# Design review: an antibody Fv against a GAF domain

This site on a GAF domain-containing protein from Pseudomonadota posed a problem of mixed chemistry. One loop presented proline and leucine directly beside two glutamates, while a neighboring helix contributed an arginine. An antibody had to cover the hydrophobic patch while accommodating both kinds of charge.

Target sequence: MPTTAHSTPEAFRSFRQAFDAQGLRAALGELAMLSDYRYIGIWRFQDGRAAAAVHVDRQNPLEENAAEVPETATYCTFVRDSGQPFRTADSQADPRLGTHPARDVVRTYCGVPLMDSEGAVLGTLCHYDLEPRDPEQINVELMLMVSSFISLNGHLPHYPAA

Starting Fv: VH: EVQLVQSGAEVKKPGASVKVSCKASGYNINPYALHWVRQAPGQGLEWIGGINVEFNFTKYRRKFQGRVTMTADTSTSTVYMELSSLRSEDTAVYYCTRIGQQFFPNPLAYWGQGTLVTVSS VL: DVQVTQSPSSLSASVGDRVTITCRSSQSVRNIFGENKLSWYLHKPGKAPQLLIYGASNRASGVPDRFSGSGSGTDFTLTISSLQPEDFATYYCLQTLSPERTFGQGTKVEIK

Modelled complex:
């Protein structure tokens, strides 16, 4: 159940408090609770593959990791290639996604880039779901603040080991 | 190396409670989920539930809901399973088990040695 | 809730035999990433369960080549290509797609 909306500064302070007390995954869990979206993750790219270095499934939080997939099977490549946020409220209603491999599985997505100080996209921070969701539940400004904090302060997890 | 060391065997009377501990070592325990599985004599393996301390989240198999509580003490790297209102059919070997240390894939790969709990009238 | 059913419940075999055990789930155990959340375990009295196969077909570290897994979605098979004396045990499949993990009822492999 989503919590009551907070101002962006308040939500970021709450994220920082959880990060300082319990670490990155716990802080992302706090961020996830601000919406109805089922998943939140940090995705990394390596050798044409993508994997979630941190992943939270709100419906199955005892399952901590995600499979490694071809990068082209993710919407995260739109974020990486553009360096900009990418959002879709319903993949099946989005003409940009007509033949995308994830179209029938990942129905809603909101992702932002994780960048180094030189502007290179190292990964993505994203919310997503298997059902259409209201994208206005996701505070993109907050996601960008969180992504800058993670990537510019040395908190970005490495690509997962096999 | 990852190790899960459980508390010793327990003998209890019906209606009592038992609390089994599982001490983890050999890895950074933040924040991997830990599960409990049991086997009663002549029976198969049965999942009881699990705990993720980072999210303060527990999930119990429906038949144990209301009788089982899982908690953790991160300062000692120890997880506890408490089962109350014990009955003779709760006699079993209880195992704690953890997903593999590698992030993906994460089968239940590391197992404690087991704790025999005997409930006798 | 996802139930898994093993077949057979027991079998008798000799050293050197090929053994096949099946596991069928009440619904697909394939997650959104295409991974089959199905594992196989070996269990002997007095010992902790031992992971053999994960993701339906991947052998766990240290598990001999004679063990193999196959299948997808709802139907899965564990094969022991040439049964050894240490392989007489009870075998379990486990699904972990759903929050309530469920084991199969077990298959006891006995010496003939």
């Amino acid at each position: 159940m989503p919590t009551t909306a907070h101002s962006t500064p308040e939500a970021f302070r709450s994220f920082r408090q959880a990060f300082d007390a319990q670490g990155l995954r716990a802080a992302l869990g706090e961020l996830a609770m601000l919406s109805d979206y089922r998943y939140i993750g940090i995705w990394r790219f390596q050798d044409g593959r993508a994997a979630a270095a941190v992943h939270v499934d709100r419906q199955n939080p005892l399952e901590e990791n995600a499979a490694e997939v071809p990068e082209t099977a993710t919407y995260c490549t739109f974020v990486r290639d553009s360096g900009q946020p990418f959002r879709t409220a319903d993949s099946q209603a989005d003409p940009r996604l007509g033949t995308h491999p994830a179209r029938d599985v990942v129905r809603t997505y909101c992702g932002v880039p994780l960048m180094d100080s030189e502007g290179a996209v190292l990964g993505t921070l994203c919310h997503y779901d298997l059902e259409p969701r209201d994208p206005e539940q996701i505070n993109v400004e907050l996601m960008l603040m969180v992504s800058s904090f993670i990537s510019l302060n040395g908190h970005l997890p490495h690509y997962p080991a096999a | 190396e990852v190790q899960l060391v459980q508390s010793g065997a327990e003998v209890k009377k019906p209606g009592a409670s038992v609390k089994v501990s599982c001490k983890a070592s050999g890895y950074n325990i933040n924040p991997y989920a830990l599960h409990w599985v049991r086997q009663a004599p002549g029976q198969g393996l049965e999942w009881i539930g699990g705990i993720n301390v980072e999210f303060n989240f527990t999930k119990y198999r429906r038949k144990f809901q209301g009788r089982v509580t899982m908690t953790a003490d991160t300062s000692t790297s120890t997880v506890y399973m408490e089962l109350s209102s014990l009955r003779s059919e709760d006699t079993a070997v209880y195992y704690c088990t953890r997903i593999g240390q590698q992030f993906f894939p994460n089968p239940l790969a590391y197992w404690g040695q087991g704790t025999l709990v005997t409930v006798s009238s | 809730d996802v139930q898994v059913t093993q077949s057979p419940s027991s079998l008798s075999a000799s050293v050197g035999d090929r053994v096949t055990i099946t596991c069928r789930s009440s619904q697909s155990v394939r997650n959104i990433f295409g991974e089959n959340k199905l594992s196989w375990y070996l269990h002997k009295p007095g010992k902790a369960p031992q992971l053999l196969i994960y993701g339906a077909s991947n052998r766990a570290s240290g598990v001999p080549d004679r063990f193999s897994g196959s299948g997808s979605g709802t139907d899965f098979t564990l094969t022991i290509s040439s049964l050894q004396p240490e392989d007489f045990a009870t075998y379990y499949c486990l699904q972990t797609l759903s929050p309530e993990r469920t084991f199969g009822q077990g298959t006891k492999v006995e010496i003939k």

All structures and binding outcomes here came from prediction, and none was measured. Numbering is sequential along each chain and follows no antibody scheme. Each candidate was built from and compared with the parent sequence, meaning the best design up to that point.

## The heavy chain between the target's helix and loop

The first candidate carried heavy-chain Asn52→Arg in CDR-H2, where asparagine had hydrogen-bonded to target Glu64. With arginine in place, the target was predicted to be engaged better than by the starting Fv. Arg52 lay against Glu64 and hydrogen-bonded to the backbone of target Pro61 and Glu63. Its reach probably outweighed the cost of approaching the like-charged target Arg25, and it was kept.

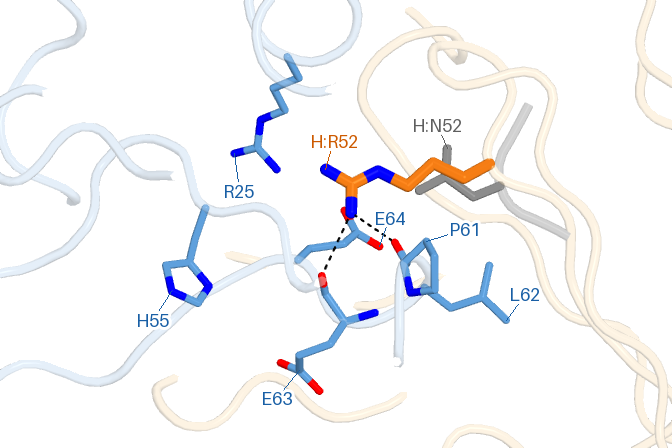
Heavy-chain Asn52→Arg, with the old side chain gray, the new one orange, and target residues including Arg25, Pro61, Glu63 and Glu64 blue. Dashes in these pictures mark polar contacts in a single prediction; the discussion ignores those that don't recur across predictions.

Heavy-chain Gly50→Met replaced a CDR-H2 glycine that only grazed target Leu62. This candidate's predicted grip was far looser than before, and it was dropped. No reliable bound arrangement emerged, so lack of room for methionine was only a possible explanation.

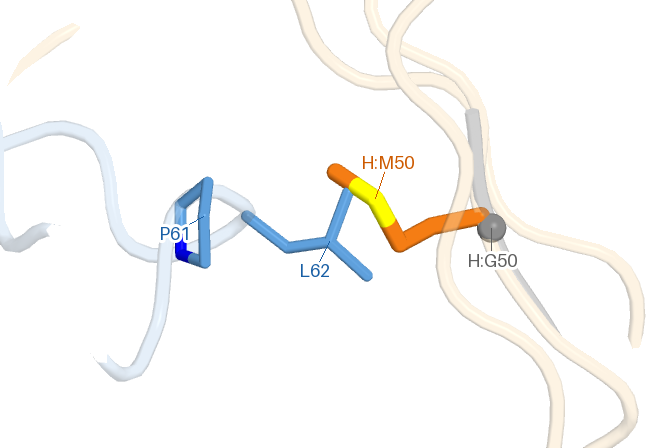
Heavy-chain Gly50→Met, overlaid on the parent's pose near target Pro61 and Leu62.

Heavy-chain Ala33→Ser + Glu54→Ala altered a CDR-H1 alanine whose backbone hydrogen-bonded to target Glu64 and a CDR-H2 glutamate resting on target Arg25 and Ala26. On the prediction, I judged the pair a severe loss for binding, and it was discarded. The complex could not be modeled with confidence, and neither substitution could be blamed alone.

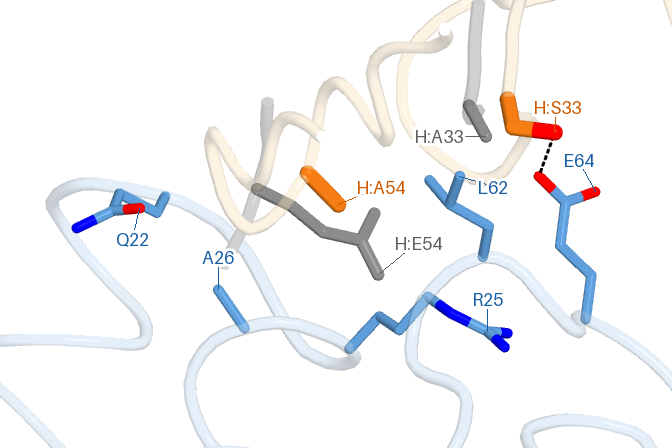
Heavy-chain Ala33→Ser + Glu54→Ala, with target Arg25, Ala26, Leu62 and Glu64.

Heavy-chain Pro31→Asp changed a CDR-H1 residue in faint contact with target Arg25 and Glu64. As modeled, it appeared to enhance binding, and it joined the parent sequence. The Asp31 backbone hydrogen-bonded to Arg25. Release from proline's rigid ring, or a negative charge near the arginine, may have helped.

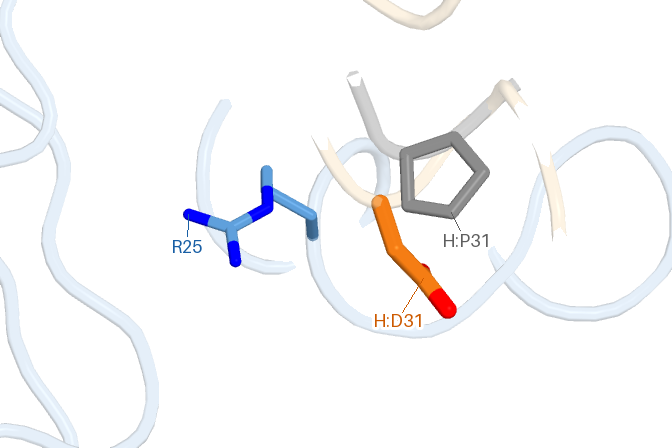
Heavy-chain Pro31→Asp beside target Arg25.

Heavy-chain Glu54→Ala + Phe57→Tyr involved two CDR-H2 contacts: glutamate on target Arg25 and Ala26, and phenylalanine on target Pro61 and Leu62. With both substitutions in place, computed engagement was better than the parent's, and both were carried forward. Ala54 touched Ala26, while Tyr57 kept the ring's partners. These contacts did not explain the gain, although tolerance of Ala54 here cast suspicion on Ser33 in the earlier pair.

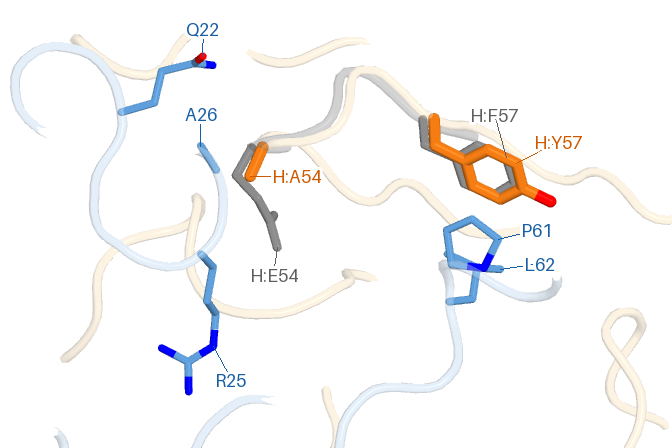
Heavy-chain Glu54→Ala + Phe57→Tyr, with target Arg25, Ala26, Pro61 and Leu62.

## Both chains along the acidic loop

Light-chain Arg101→Ser replaced a CDR-L3 residue that formed a salt bridge with target Glu63. The modeled grip was no tighter or looser than before, so arginine stayed. Serine made no lasting contact, and heavy-chain contacts shifted, with Tyr32 reaching target Arg25 and Asn106 leaving target Asn65. The bridge seemed dispensable, perhaps because light-chain Lys37 could also pair with Glu63.

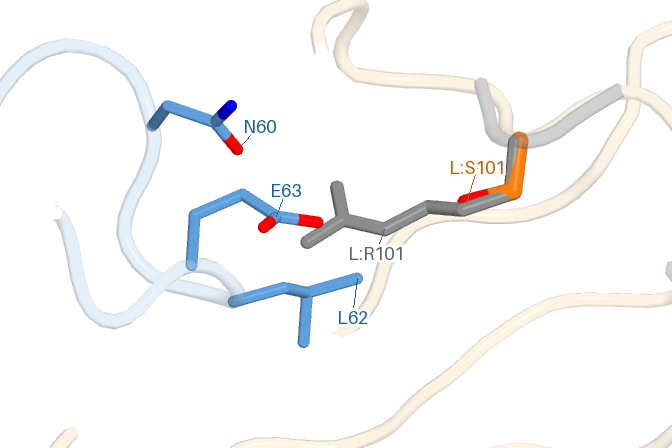
Light-chain Arg101→Ser near target Asn60, Leu62 and Glu63.

Heavy-chain Ile51→Arg + Arg52→Tyr changed an isoleucine that skimmed target Leu62 and the arginine holding the target loop's backbone. I counted the pair a predicted loss for binding, and it was set aside. Arg51 remained marginal, while Tyr52 packed against and hydrogen-bonded to target Arg25, which lost its contacts with heavy-chain Asp31, including a salt bridge. Giving up the loop's backbone was a plausible cost, though the substitutions were not separated.

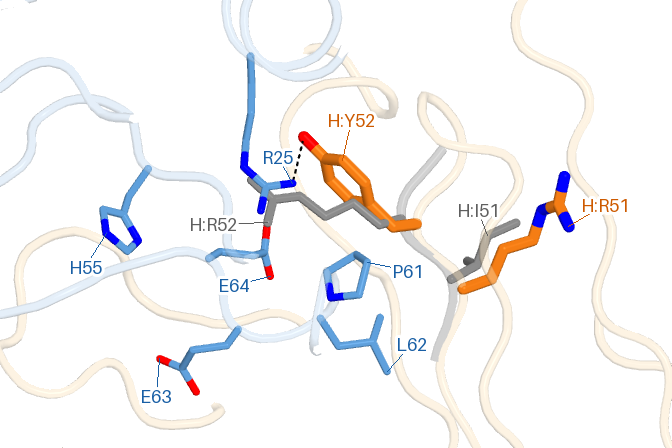
Heavy-chain Ile51→Arg + Arg52→Tyr, with target Arg25 and Pro61 through Glu64.

Light-chain Asn31→Leu altered a CDR-L1 residue that hardly met target Ala66. In the model it appeared to impair binding greatly, and asparagine was retained. Leucine found no stable partner, and heavy-chain Gln102 and Phe104 lost contact with target Ala162 and Ala51, respectively, although contacts formed elsewhere. Asparagine may have supported the shape of CDR-L1, since its direct contact could scarcely explain the effect.

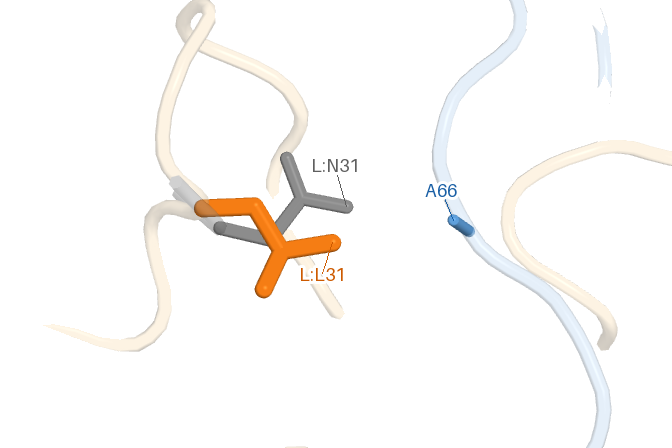
Light-chain Asn31→Leu beside target Ala66.

Heavy-chain Arg52→Gln replaced the arginine that bonded to the backbone of target Pro61 and Glu63 while lying near target Arg25. With glutamine in place, the target was predicted to be engaged better, and this became the parent sequence. Gln52 rested on Pro61 and hydrogen-bonded to both its backbone and target Glu64. Heavy-chain Asn30 gained a hydrogen bond to target Gln22, although heavy-chain Asp31 lost its salt bridge. Glutamine probably offered more reach than asparagine without arginine's repulsion.

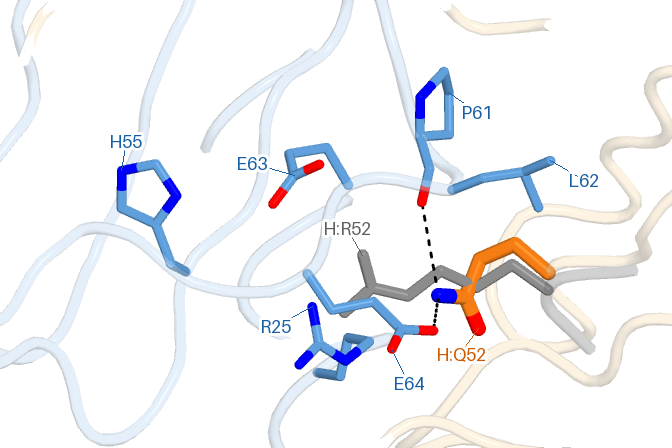
Heavy-chain Arg52→Gln, with target Arg25, Pro61, Glu63 and Glu64.

## The CDR-H2 aromatics and CDR-H3

Heavy-chain Tyr57→Phe removed the hydroxyl from the ring covering target Pro61 and Leu62. The predicted grip was about the same as before, and tyrosine stayed. Phenylalanine covered the same residues, suggesting that the hydroxyl mattered little and that Ala54 had supplied the earlier paired gain.

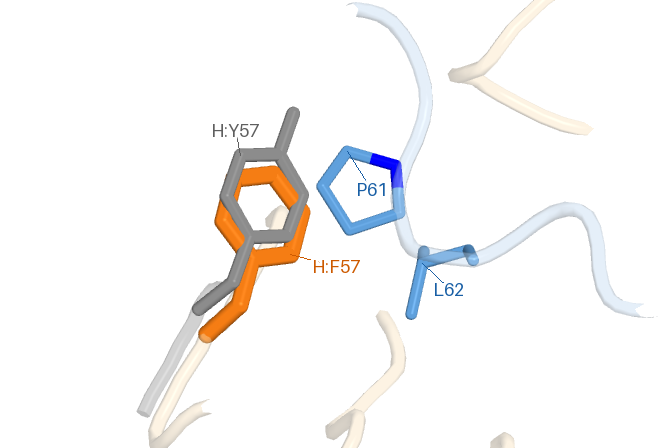
Heavy-chain Tyr57→Phe against target Pro61 and Leu62.

Heavy-chain Phe55→Tyr + Asn106→Glu changed a ring lying on target Arg25, Gly29 and Val56, and a CDR-H3 residue touching target Asn65. I rated the pair neutral for predicted binding, and it was not adopted. Tyr55 added a hydrogen bond to Arg25 and contact with target Pro61. Glu106 bonded to the Asn65 backbone but sat against target Glu64, where repulsion may have offset the additions.

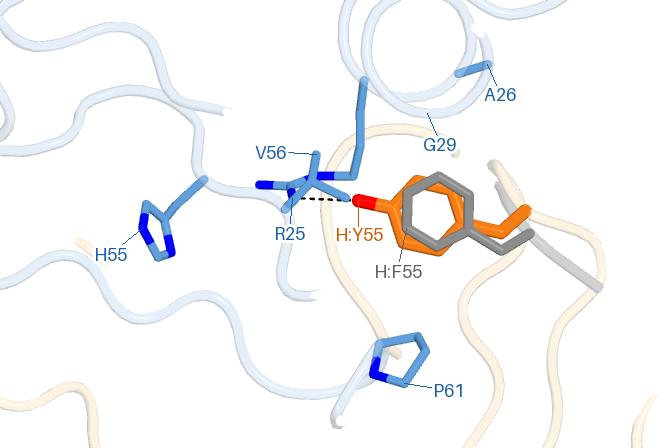
Heavy-chain Phe55→Tyr, with target Arg25, Gly29, Val56 and Pro61.

Heavy-chain Tyr57→Leu + Ile99→Lys replaced the ring over target Pro61 and Leu62 and a CDR-H3 isoleucine that brushed target Glu64. The modeled pair appeared to impair binding severely and was rejected. Leu57 reached only Pro61, and Lys99 pressed against Glu64, which lost its hydrogen bond from heavy-chain Gln52. Either reduced hydrophobic cover or disturbed polar contacts could have been responsible.

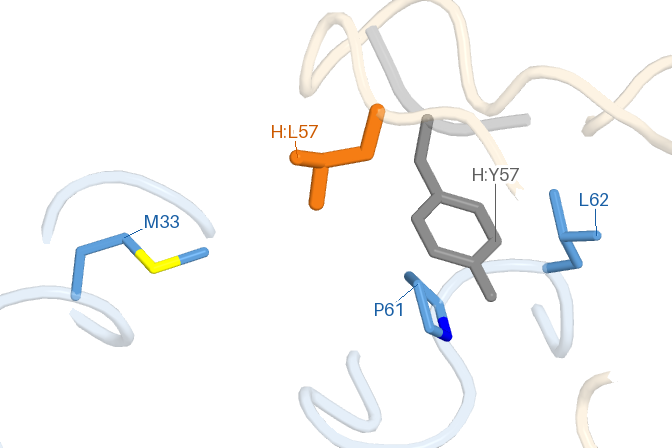
Heavy-chain Tyr57→Leu near target Met33, Pro61 and Leu62.

Heavy-chain Phe55→Asn + Tyr57→Phe changed both rings, the first on target Arg25, Gly29 and Val56, the second on target Pro61 and Leu62. With these in place, computed engagement was worse than that of the parent sequence, which was kept. Phe57 held its contacts, but Asn55 merely grazed Gly29. Because Tyr57→Phe alone had been neutral, lost packing at position 55 was the likely cause.

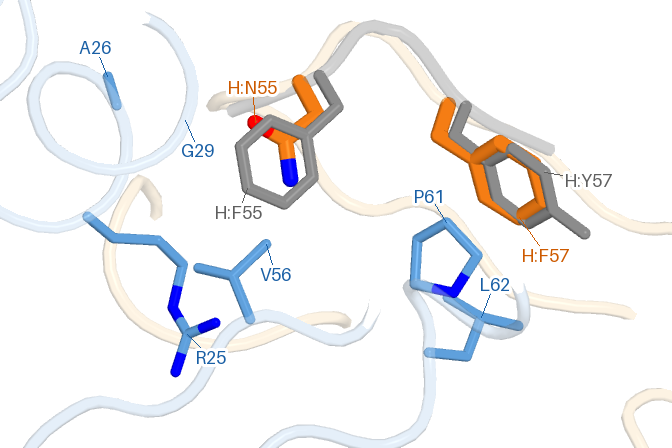
Heavy-chain Phe55→Asn + Tyr57→Phe, with target Arg25, Gly29, Val56, Pro61 and Leu62.

## CDR-H1 and its neighbors around target Glu64

Heavy-chain Ala33→Asn enlarged a residue that touched target Leu62 and bonded through its backbone to target Glu64. This candidate's predicted grip was far looser than before, so alanine remained. Asn33 added hydrogen bonds to both residues, but heavy-chain Asn30, Asp31 and Gln52 lost theirs to target Gln22, Arg25 and Pro61, respectively. The extra bulk probably displaced its neighbors.

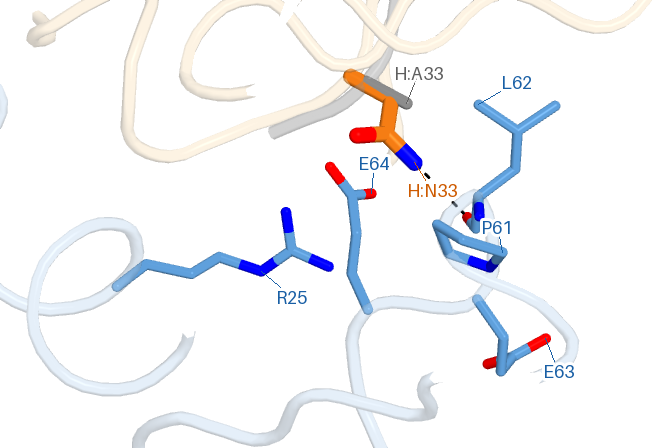
Heavy-chain Ala33→Asn, with target Arg25, Pro61, Leu62 and Glu64.

Heavy-chain Tyr32→His + Ala54→Gln altered residues lying against target Glu64 and against target Arg25 and Ala26, respectively. As modeled, the pair appeared to impair binding greatly, and it was not kept. His32 hydrogen-bonded to Glu64 and Gln54 to the Ala26 backbone, while heavy-chain Asn30, Asp31 and Gln52 lost bonds to target Gln22, Arg25 and Glu64. New bonds again seemed to come at the expense of established ones, though either substitution could have been the cause.

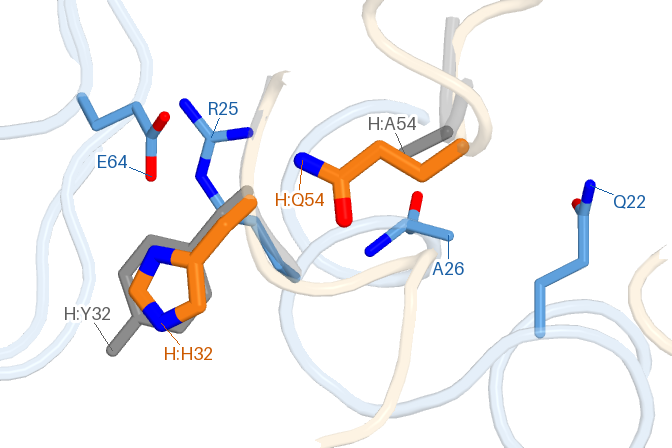
Heavy-chain Tyr32→His + Ala54→Gln, with target Gln22, Arg25, Ala26 and Glu64.

## The whole interface

The best design carried heavy-chain Pro31→Asp + Asn52→Gln + Glu54→Ala + Phe57→Tyr, with the light chain unchanged. It was predicted to bind far better than the starting Fv.

Final Fv: VH: EVQLVQSGAEVKKPGASVKVSCKASGYNINDYALHWVRQAPGQGLEWIGGIQVAFNYTKYRRKFQGRVTMTADTSTSTVYMELSSLRSEDTAVYYCTRIGQQFFPNPLAYWGQGTLVTVSS VL: DVQVTQSPSSLSASVGDRVTITCRSSQSVRNIFGENKLSWYLHKPGKAPQLLIYGASNRASGVPDRFSGSGSGTDFTLTISSLQPEDFATYYCLQTLSPERTFGQGTKVEIK

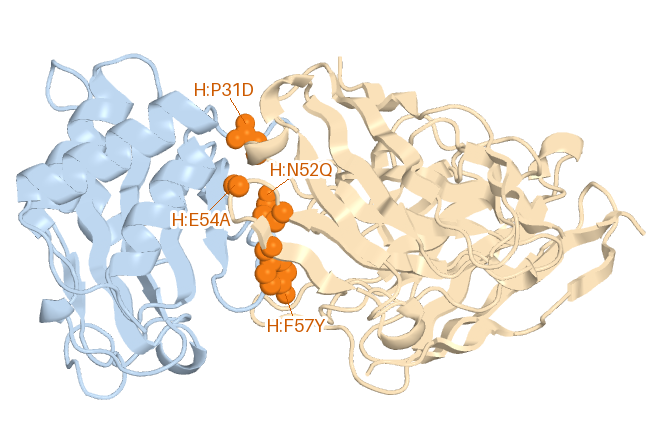
The final complex, with the target pale blue, the Fv pale orange, and side chains that differ from the start as orange spheres.

The predictions favored a heavy chain that linked the target's helix to its acidic loop. That meant a neutral glutamine at position 52 to reach target Pro61 and Glu64, aspartate at 31 near target Arg25, and alanines at 33 and 54. They also favored aromatic rings, either phenylalanine or tyrosine, at heavy-chain 55 over target Arg25, Gly29 and Val56, and at 57 over target Pro61 and Leu62. Heavy-chain Phe104 and light-chain Ile32 and Phe33 supplied further hydrophobic contact, and light-chain Lys37 paired with target Glu63, but none of these was varied.

The predictions disfavored methionine at heavy-chain 50, leucine at light-chain 31, and every candidate that enlarged heavy-chain Ala33 or removed either CDR-H2 ring. Residues with little direct contact were not necessarily free to change, and added hydrogen bonds were a poor trade when the surrounding network gave way.